Interviewer: This site sets exposed aromatic rings among many acidic side chains, so a binder has to cover greasy surface while accommodating the charges around it. The target is Immunity protein 50 of a polymorphic toxin system from Bacillales, or possibly one domain of it.

Its sequence is: MKSYKFETTNEYFDYLDFHDCFVEKIQVENERIIIDFEYIYISEQHPLNPYKVAKSTGQCRMTFNEVAFSKAFLYVDLNPVLISDLEEEEEDEKESEFEEKQVLLTDLEEMEFLTFKEKRVENDCFIFEMFGLDWRTTQGFCGLRIHAKNFTLQWNELTDDAWYVGWDNQE

The starting minibinder, 84 residues long, is: RRRREEREEVRPFLRALVDIMDRFSGSSGGRHLTDDGLAALPRAAQRYRQASDSLDDDARRVIRQAFRFVAVQFGIDDDFFRRR

This is the structural model for those sequences.
Amino acid sequence: MKSYKFETTNEYFDYLDFHDCFVEKIQVENERIIIDFEYIYISEQHPLNPYKVAKSTGQCRMTFNEVAFSKAFLYVDLNPVLISDLEEEEEDEKESEFEEKQVLLTDLEEMEFLTFKEKRVENDCFIFEMFGLDWRTTQGFCGLRIHAKNFTLQWNELTDDAWYVGWDNQE
Amino acid sequence: RRRREEREEVRPFLRALVDIMDRFSGSSGGRHLTDDGLAALPRAAQRYRQASDSLDDDARRVIRQAFRFVAVQFGIDDDFFRRR
């Protein structure tokens, strides 16, 4: 069993950045959902980041605890266009239409997170909403909603500076 | 591991689209873009068109699908994607 040196919770959600982070594995257990990421980013404001800039972890594990509800879905394009986009002659027809297709949580392995939001509901629980890109099958958008008491995030090391360090405004 | 290079190629374009959806969707249910969002979408599409020749076929497909999703989600005509 893999052990981790560091652990945080969604108490520090504002200092955890899952944007563009890739899901390697999802495990579903009784009332727990475990998501392993290739890495995520830890803000310099997080108490467990001793550096002055945001840092990437290595492989890390997020565990949602006391899960009351979960739903995973893919957005499926009902009228896909032909592959030759650079060709001009597009379908004059019309109406692209996307449908939510509910899938198993484990079907979202190889998802890349694009947004991750939390909302506290009643004093004890949270709604977590994740939106991203499904690299495994459709290569389109997908989503994951989890109602849980909290999550923990565990990692062993901080490695590279986050990709956005130095990109916009310098401190 | 797979498609790491593809993920990196599409990232700026998907970020622009997600940012548009997050900042400019209407407050009354999220099915409407504000005027600023409607203006931002063609500019993002123009950036894609300017870069598209240097992208892999798979990256182009992912980005096009994302633009179509946004257009459909908010009821927007997608001809902005074909302008040059």

What kind of evidence are we discussing?

Designer: All structures and binding outcomes here are computed predictions, with nothing measured in an assay. Each candidate makes changes to the working design, meaning the best binder so far.

Interviewer: Does the candidate with Ala66Lys and Arg68Asp outperform the starting design?

Designer: No, it is predicted to do far worse. In binder helix 3, Ala66 rests against target Phe141, while Arg68 forms a salt bridge with target Asp77 and hydrogen bonds to Ser96 and the Asn79 backbone. The candidate has no reliable pose, but crowding the ring and facing acid with acid could both hurt.

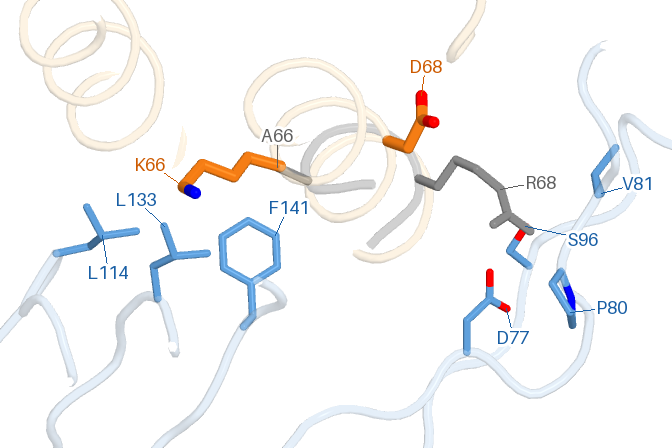
Arg68Asp and Ala66Lys near target Asp77 and Phe141, with old side chains gray, new ones orange and target residues blue. These views use one predicted model apiece and draw its polar contacts as dashes; the discussion ignores those that don't recur across predictions.

Interviewer: In what direction, if any, would Gln65Leu with Arg84Phe move binding?

Designer: Downward, in the prediction, and the pose becomes uncertain. Leucine cannot make the hydrogen bond from binder Gln65 to the target's Gln139 backbone, while the binder's terminal Arg84 has no steady contact to lose. Reduced polarity at 65 may matter, but neither change is isolated.

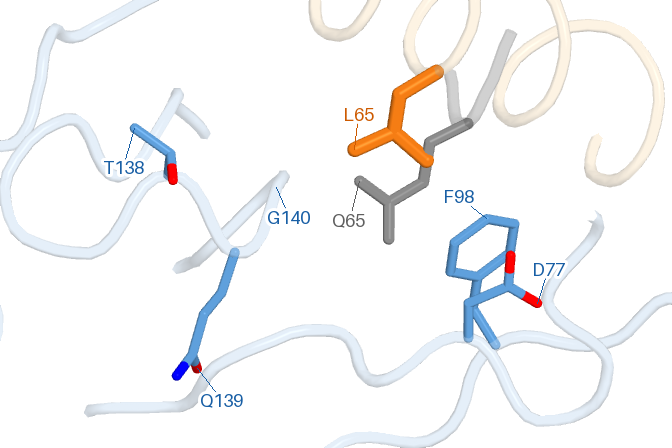
Gln65Leu with target Phe98, Gln139 and Gly140.

Interviewer: For Arg15Glu with Arg60Lys, which way does binding go?

Designer: Predicted binding deteriorates sharply. Arg15, in binder helix 1, pairs with target Asp20 and lies against Trp163; binder Arg60 has no regular partner. Glutamate would give up that salt bridge, but without a dependable pose the cause stays open.

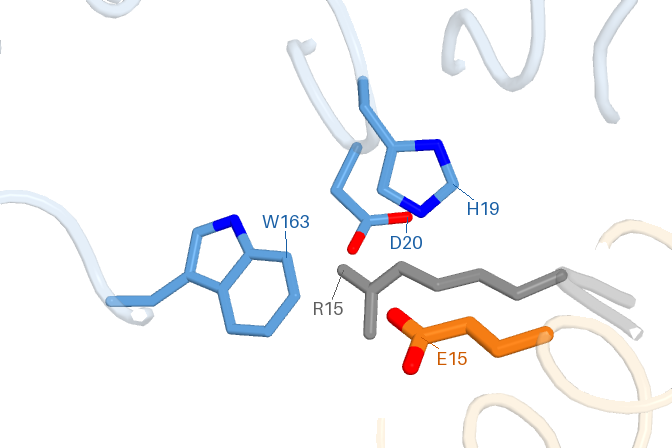
Arg15Glu with target His19, Asp20 and Trp163.

Interviewer: What do Arg3Leu and Ala66Leu do to affinity?

Designer: They reduce the expected affinity and leave the placement unclear. Binder Arg3 makes no lasting contact, so I suspect leucine is too bulky for the spot where Ala66 meets target Phe141.

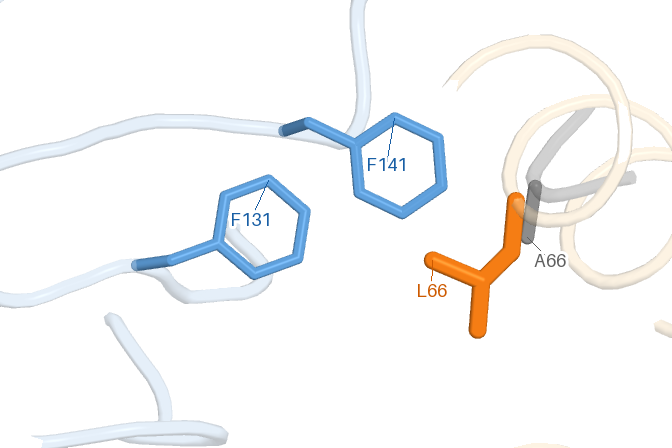
Ala66Leu with target Phe131 and Phe141.

Interviewer: Should I prioritize Glu6Lys with Phe69Tyr?

Designer: No, modelled binding falls. Binder Glu6 leans on target Trp135, and binder Phe69 nestles among target Tyr75, Phe98, Phe131 and Phe141. Burying a hydroxyl in that aromatic cluster may be costly, though there is no trustworthy pose and the charge reversal could contribute.

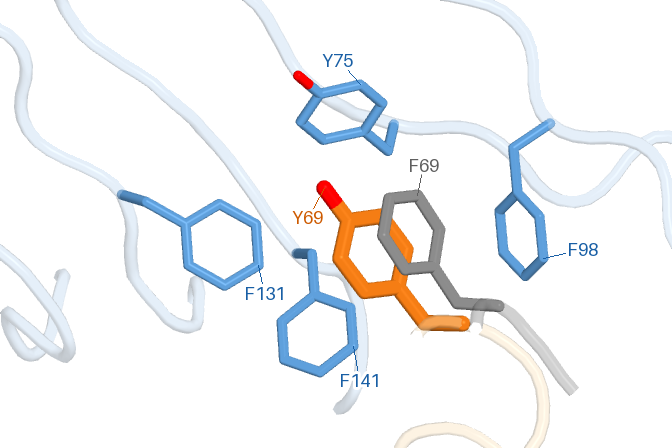
Phe69Tyr with target Tyr75, Phe98, Phe131 and Phe141.

Interviewer: Is Arg7Tyr with Val62Glu likely to harm binding?

Designer: Yes, the predicted harm is large. Binder Arg7 bridges to target Glu38 and Glu112 while lying against Phe22 and Trp135. Binder Val62 touches target Leu133, Trp135 and Gln139. No clear pose emerges, plausibly because the pair removes a useful charge and pushes another onto largely nonpolar surface.

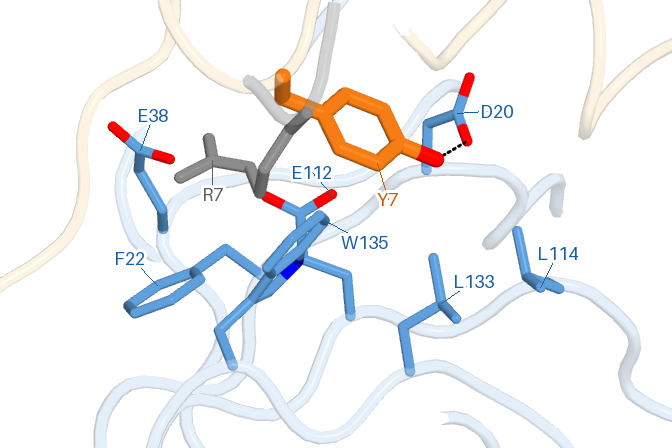
Arg7Tyr with target Phe22, Glu38, Glu112 and Trp135.

Interviewer: Is it correct that Arg15Asp with Gln65Asn outperforms the working design?

Designer: It does in the prediction, and both changes carry forward. Binder Asp15 trades the salt bridge to target Asp20 for a hydrogen bond to His19, despite the like charge nearby. Binder Asn65 leaves the target's Gln139 backbone and settles against Phe98. So neither old bond appears essential. These shorter side chains may fit where glutamate and leucine do not, but I cannot divide the credit.

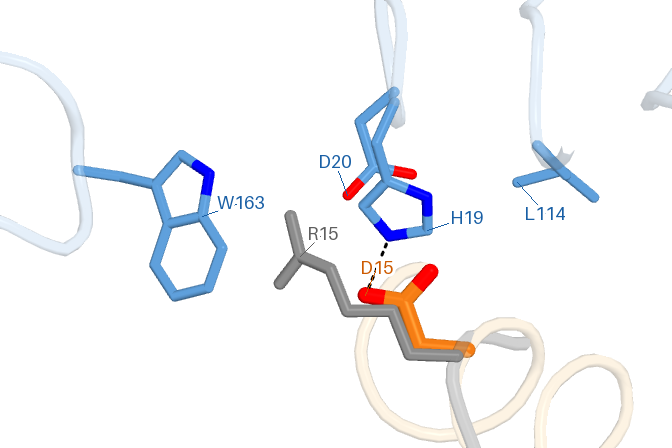
Arg15Asp with target His19, Asp20 and Trp163.

Interviewer: Where would Arg60Met with Arg61Asn move binding?

Designer: Steeply downward, as computed, with no settled pose. Neither of these helix 3 arginines holds a steady target contact in the working design, so the contacts do not explain it.

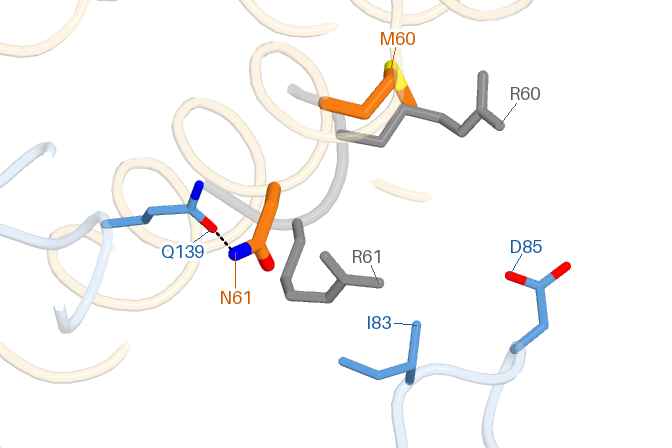
Arg61Asn and Arg60Met with target Ile83, Asp85 and Gln139.

Interviewer: For Arg64Glu alone, what is the direction of any change?

Designer: Upward: predicted binding improves, and Glu64 joins the working design. The arginine only grazes the target's short helix, Ile83 to Asp85. Glutamate fits against target Leu82 and hydrogen bonds to the Ile83 backbone, while binder Phe81 gains contact with that isoleucine. Backbone NH groups at a helix's start often welcome a carboxylate, which may explain why an acid suits this part of an acidic target.

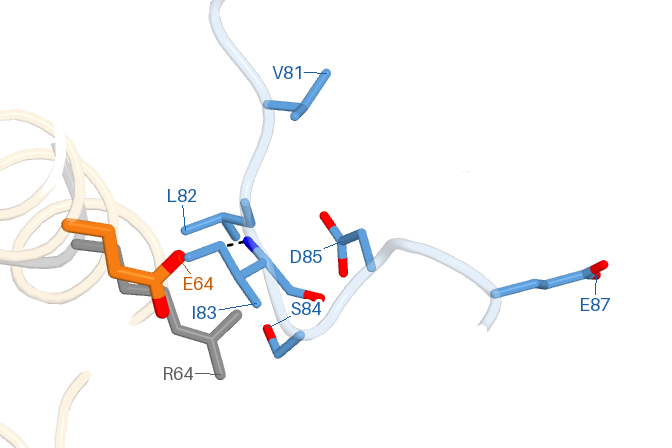
Arg64Glu with target Leu82, Ile83, Ser84 and Asp85.

Interviewer: What happens to affinity with Val10Thr and Arg82Gln?

Designer: It is predicted to drop greatly. Arg82, in the binder's tail, forms a salt bridge and a backbone hydrogen bond with target Glu91, whereas glutamine merely brushes target Ile83. Binder Thr10 still meets target Trp135, but with a more polar side chain than valine. Either change could be responsible.

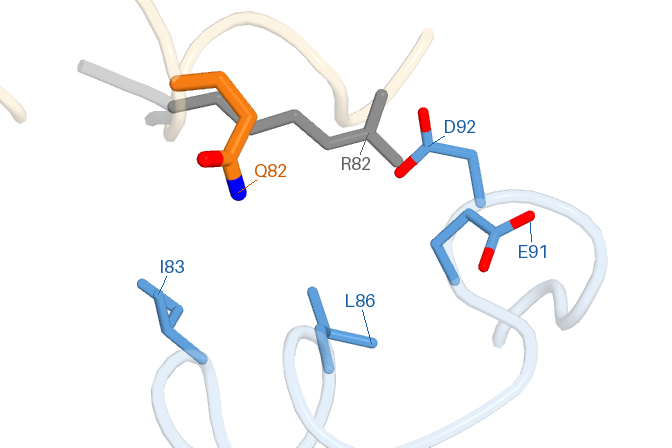
Arg82Gln with target Ile83, Glu91 and Asp92.

Interviewer: Does Val10Ile with Arg84Lys deserve priority?

Designer: No, expected binding falls. Isoleucine keeps valine's contact with target Trp135, and binder Arg7 gains a salt bridge to target Glu112. However, binder Arg84 now rests on target Glu88, and lysine loses that contact. That loss, or the extra bulk at 10, may outweigh the gain.

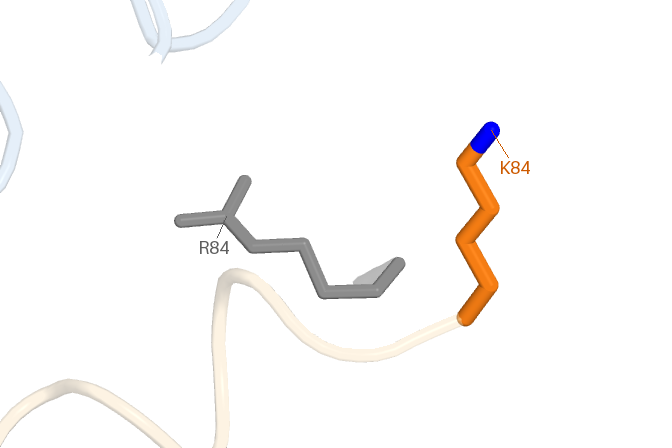
Arg84Lys, with the old binder laid onto the new pose and no target residue close enough to draw.

Interviewer: Would Arg7Asn with Ala66Glu be harmful?

Designer: Yes, severely, according to the prediction, and no convincing pose remains. Asparagine probably cannot replace arginine's reach across target Phe22 and Trp135 or its pairing with Glu38. Glutamate would also bring size and charge against target Phe141.

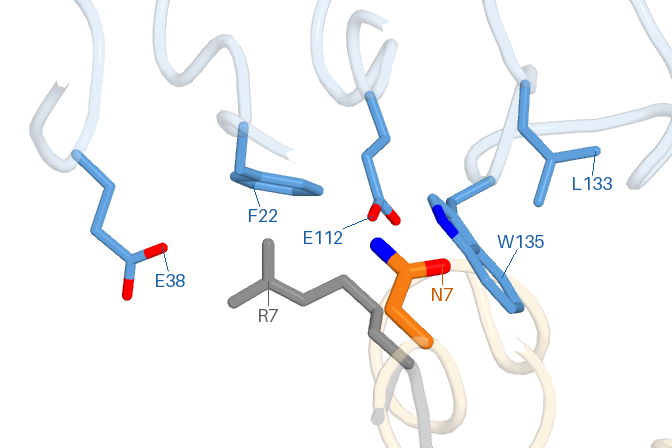
Arg7Asn, laid onto the earlier design's pose, with target Phe22, Glu38 and Trp135.

Interviewer: Does Arg1Gly outperform the working design?

Designer: No, predicted performance is on par, so Arg1 stays. Neither residue engages the target steadily from this end of the binder.

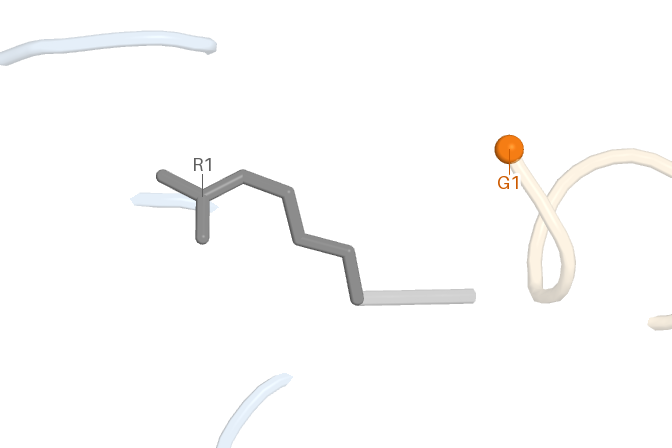
Arg1Gly, with the old binder laid onto the new pose and no target residue within drawing range.

Interviewer: In what direction would Arg2Phe with Ala66Val move binding?

Designer: Downward, as modelled. Binder Phe2 gains contact with target Trp135, and binder Val66 touches target Gly140 as well as Phe141. But the pose shifts: binder Arg4 and Arg7 lose their salt bridges to target Glu38, which binder Arg1 takes up. The added bulk may displace the binder, so new contacts need not mean a better fit.

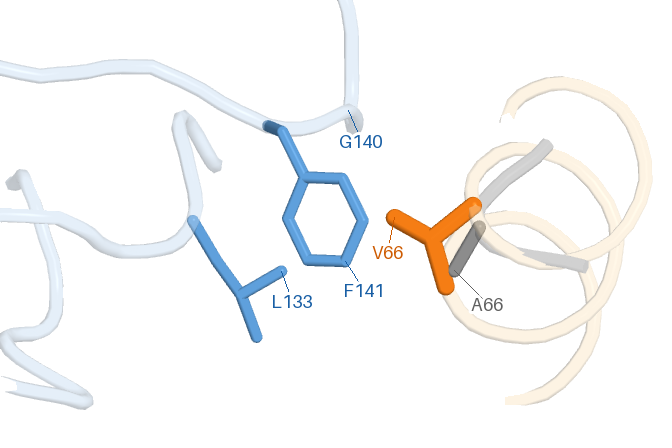
Ala66Val with target Leu133, Gly140 and Phe141.

Interviewer: For Arg61Leu with Val62Ile, which way does binding go?

Designer: Far downward, in the prediction. Leucine keeps arginine's contact with target Leu82 and adds Pro80. Isoleucine, though, loses valine's seat on target Leu133, Trp135 and Gln139, and only skims Thr138. Binder Arg7 also loses target Glu38. Position 62 may demand a precise shape, although losing the charge at 61 could matter too.

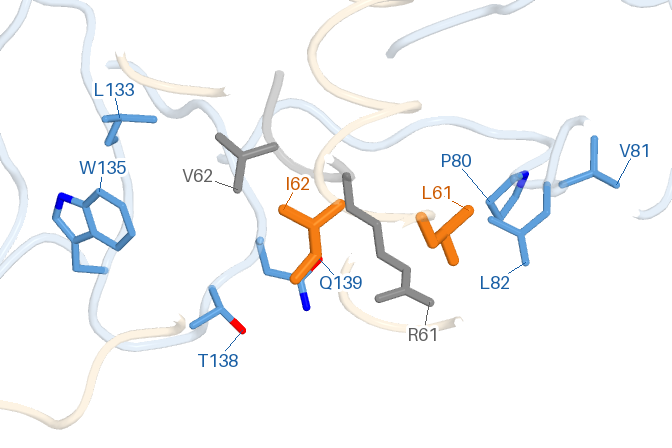
Val62Ile and Arg61Leu with target Pro80, Leu82, Leu133, Trp135 and Thr138.

Interviewer: What do Val72Ala and Phe81Met do to affinity?

Designer: They raise the predicted affinity, and both are kept. Their partners stay the same: target Ser96 and Phe98 for binder position 72, and target Ile83 for binder position 81. Binder Arg68 moves its hydrogen bond from the backbone of target Val81 to that of Asn79. A smaller residue and a more flexible one may let this region settle better.

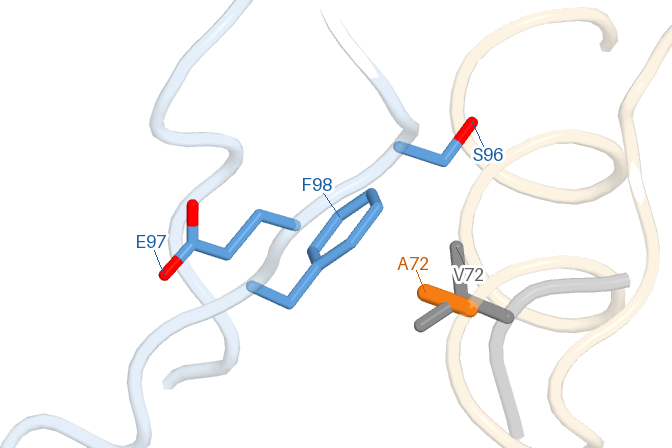
Val72Ala with target Ser96, Glu97 and Phe98.

Interviewer: Should I prioritize Glu8Gln with Ala45Tyr?

Designer: No, computed binding falls. These positions, in binder helices 1 and 2, have no steady target contact before or after. Binder Met21 loses contact with target Phe141, which suggests an indirect effect.

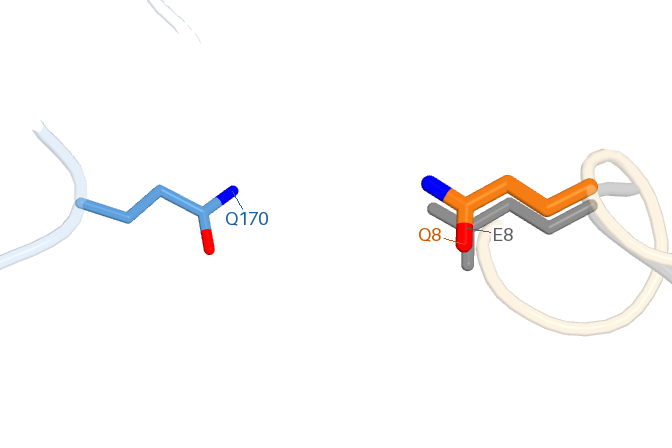
Glu8Gln with target Gln170.

Interviewer: Which design comes out best overall?

Designer: The one carrying Arg15Asp, Arg64Glu, Gln65Asn, Val72Ala and Phe81Met. It is predicted to bind far better than the start, with a confidently modelled interface.

Its sequence is: RRRREEREEVRPFLDALVDIMDRFSGSSGGRHLTDDGLAALPRAAQRYRQASDSLDDDARRVIENAFRFVAAQFGIDDDFMRRR

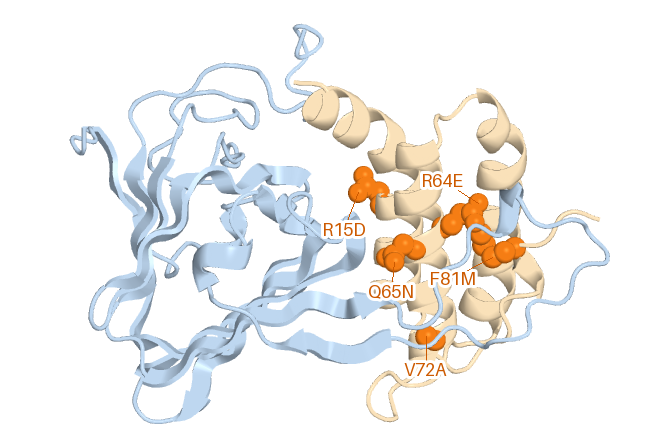
The final complex, with the target pale blue, the binder pale orange and side chains that differ from the start as orange spheres.

Interviewer: What does this target want from a binder?

Designer: The predictions favor a closely fitted nonpolar center. From binder helix 1, Val10, Leu14, Val18 and Met21 cover target Trp135, Leu133, Leu114 and Phe131. Helix 3 supplies valine at 62, small alanines at 66 and 72, and phenylalanine at 69 for the aromatic cluster, with the flexible Met81 following in the tail.

Around that center, they favor binder arginines at 7, 11 and 68 facing target acids, Arg60 and Arg61 beside target Leu82, and binder Arg82 along the target's acidic loop. Binder Asp22 pairs with target Lys117, and short polar residues suit binder positions 15 and 65. Glu64, reaching the target's backbone, is the only gain traced to a single change.

They disfavor enlarging binder position 66, replacing Arg7 or Val62, reversing the charge at 68, adding a hydroxyl at 69, and removing the arginines at 60, 61 or 82. Those warnings all come from paired changes, so the blame on any one position remains an inference.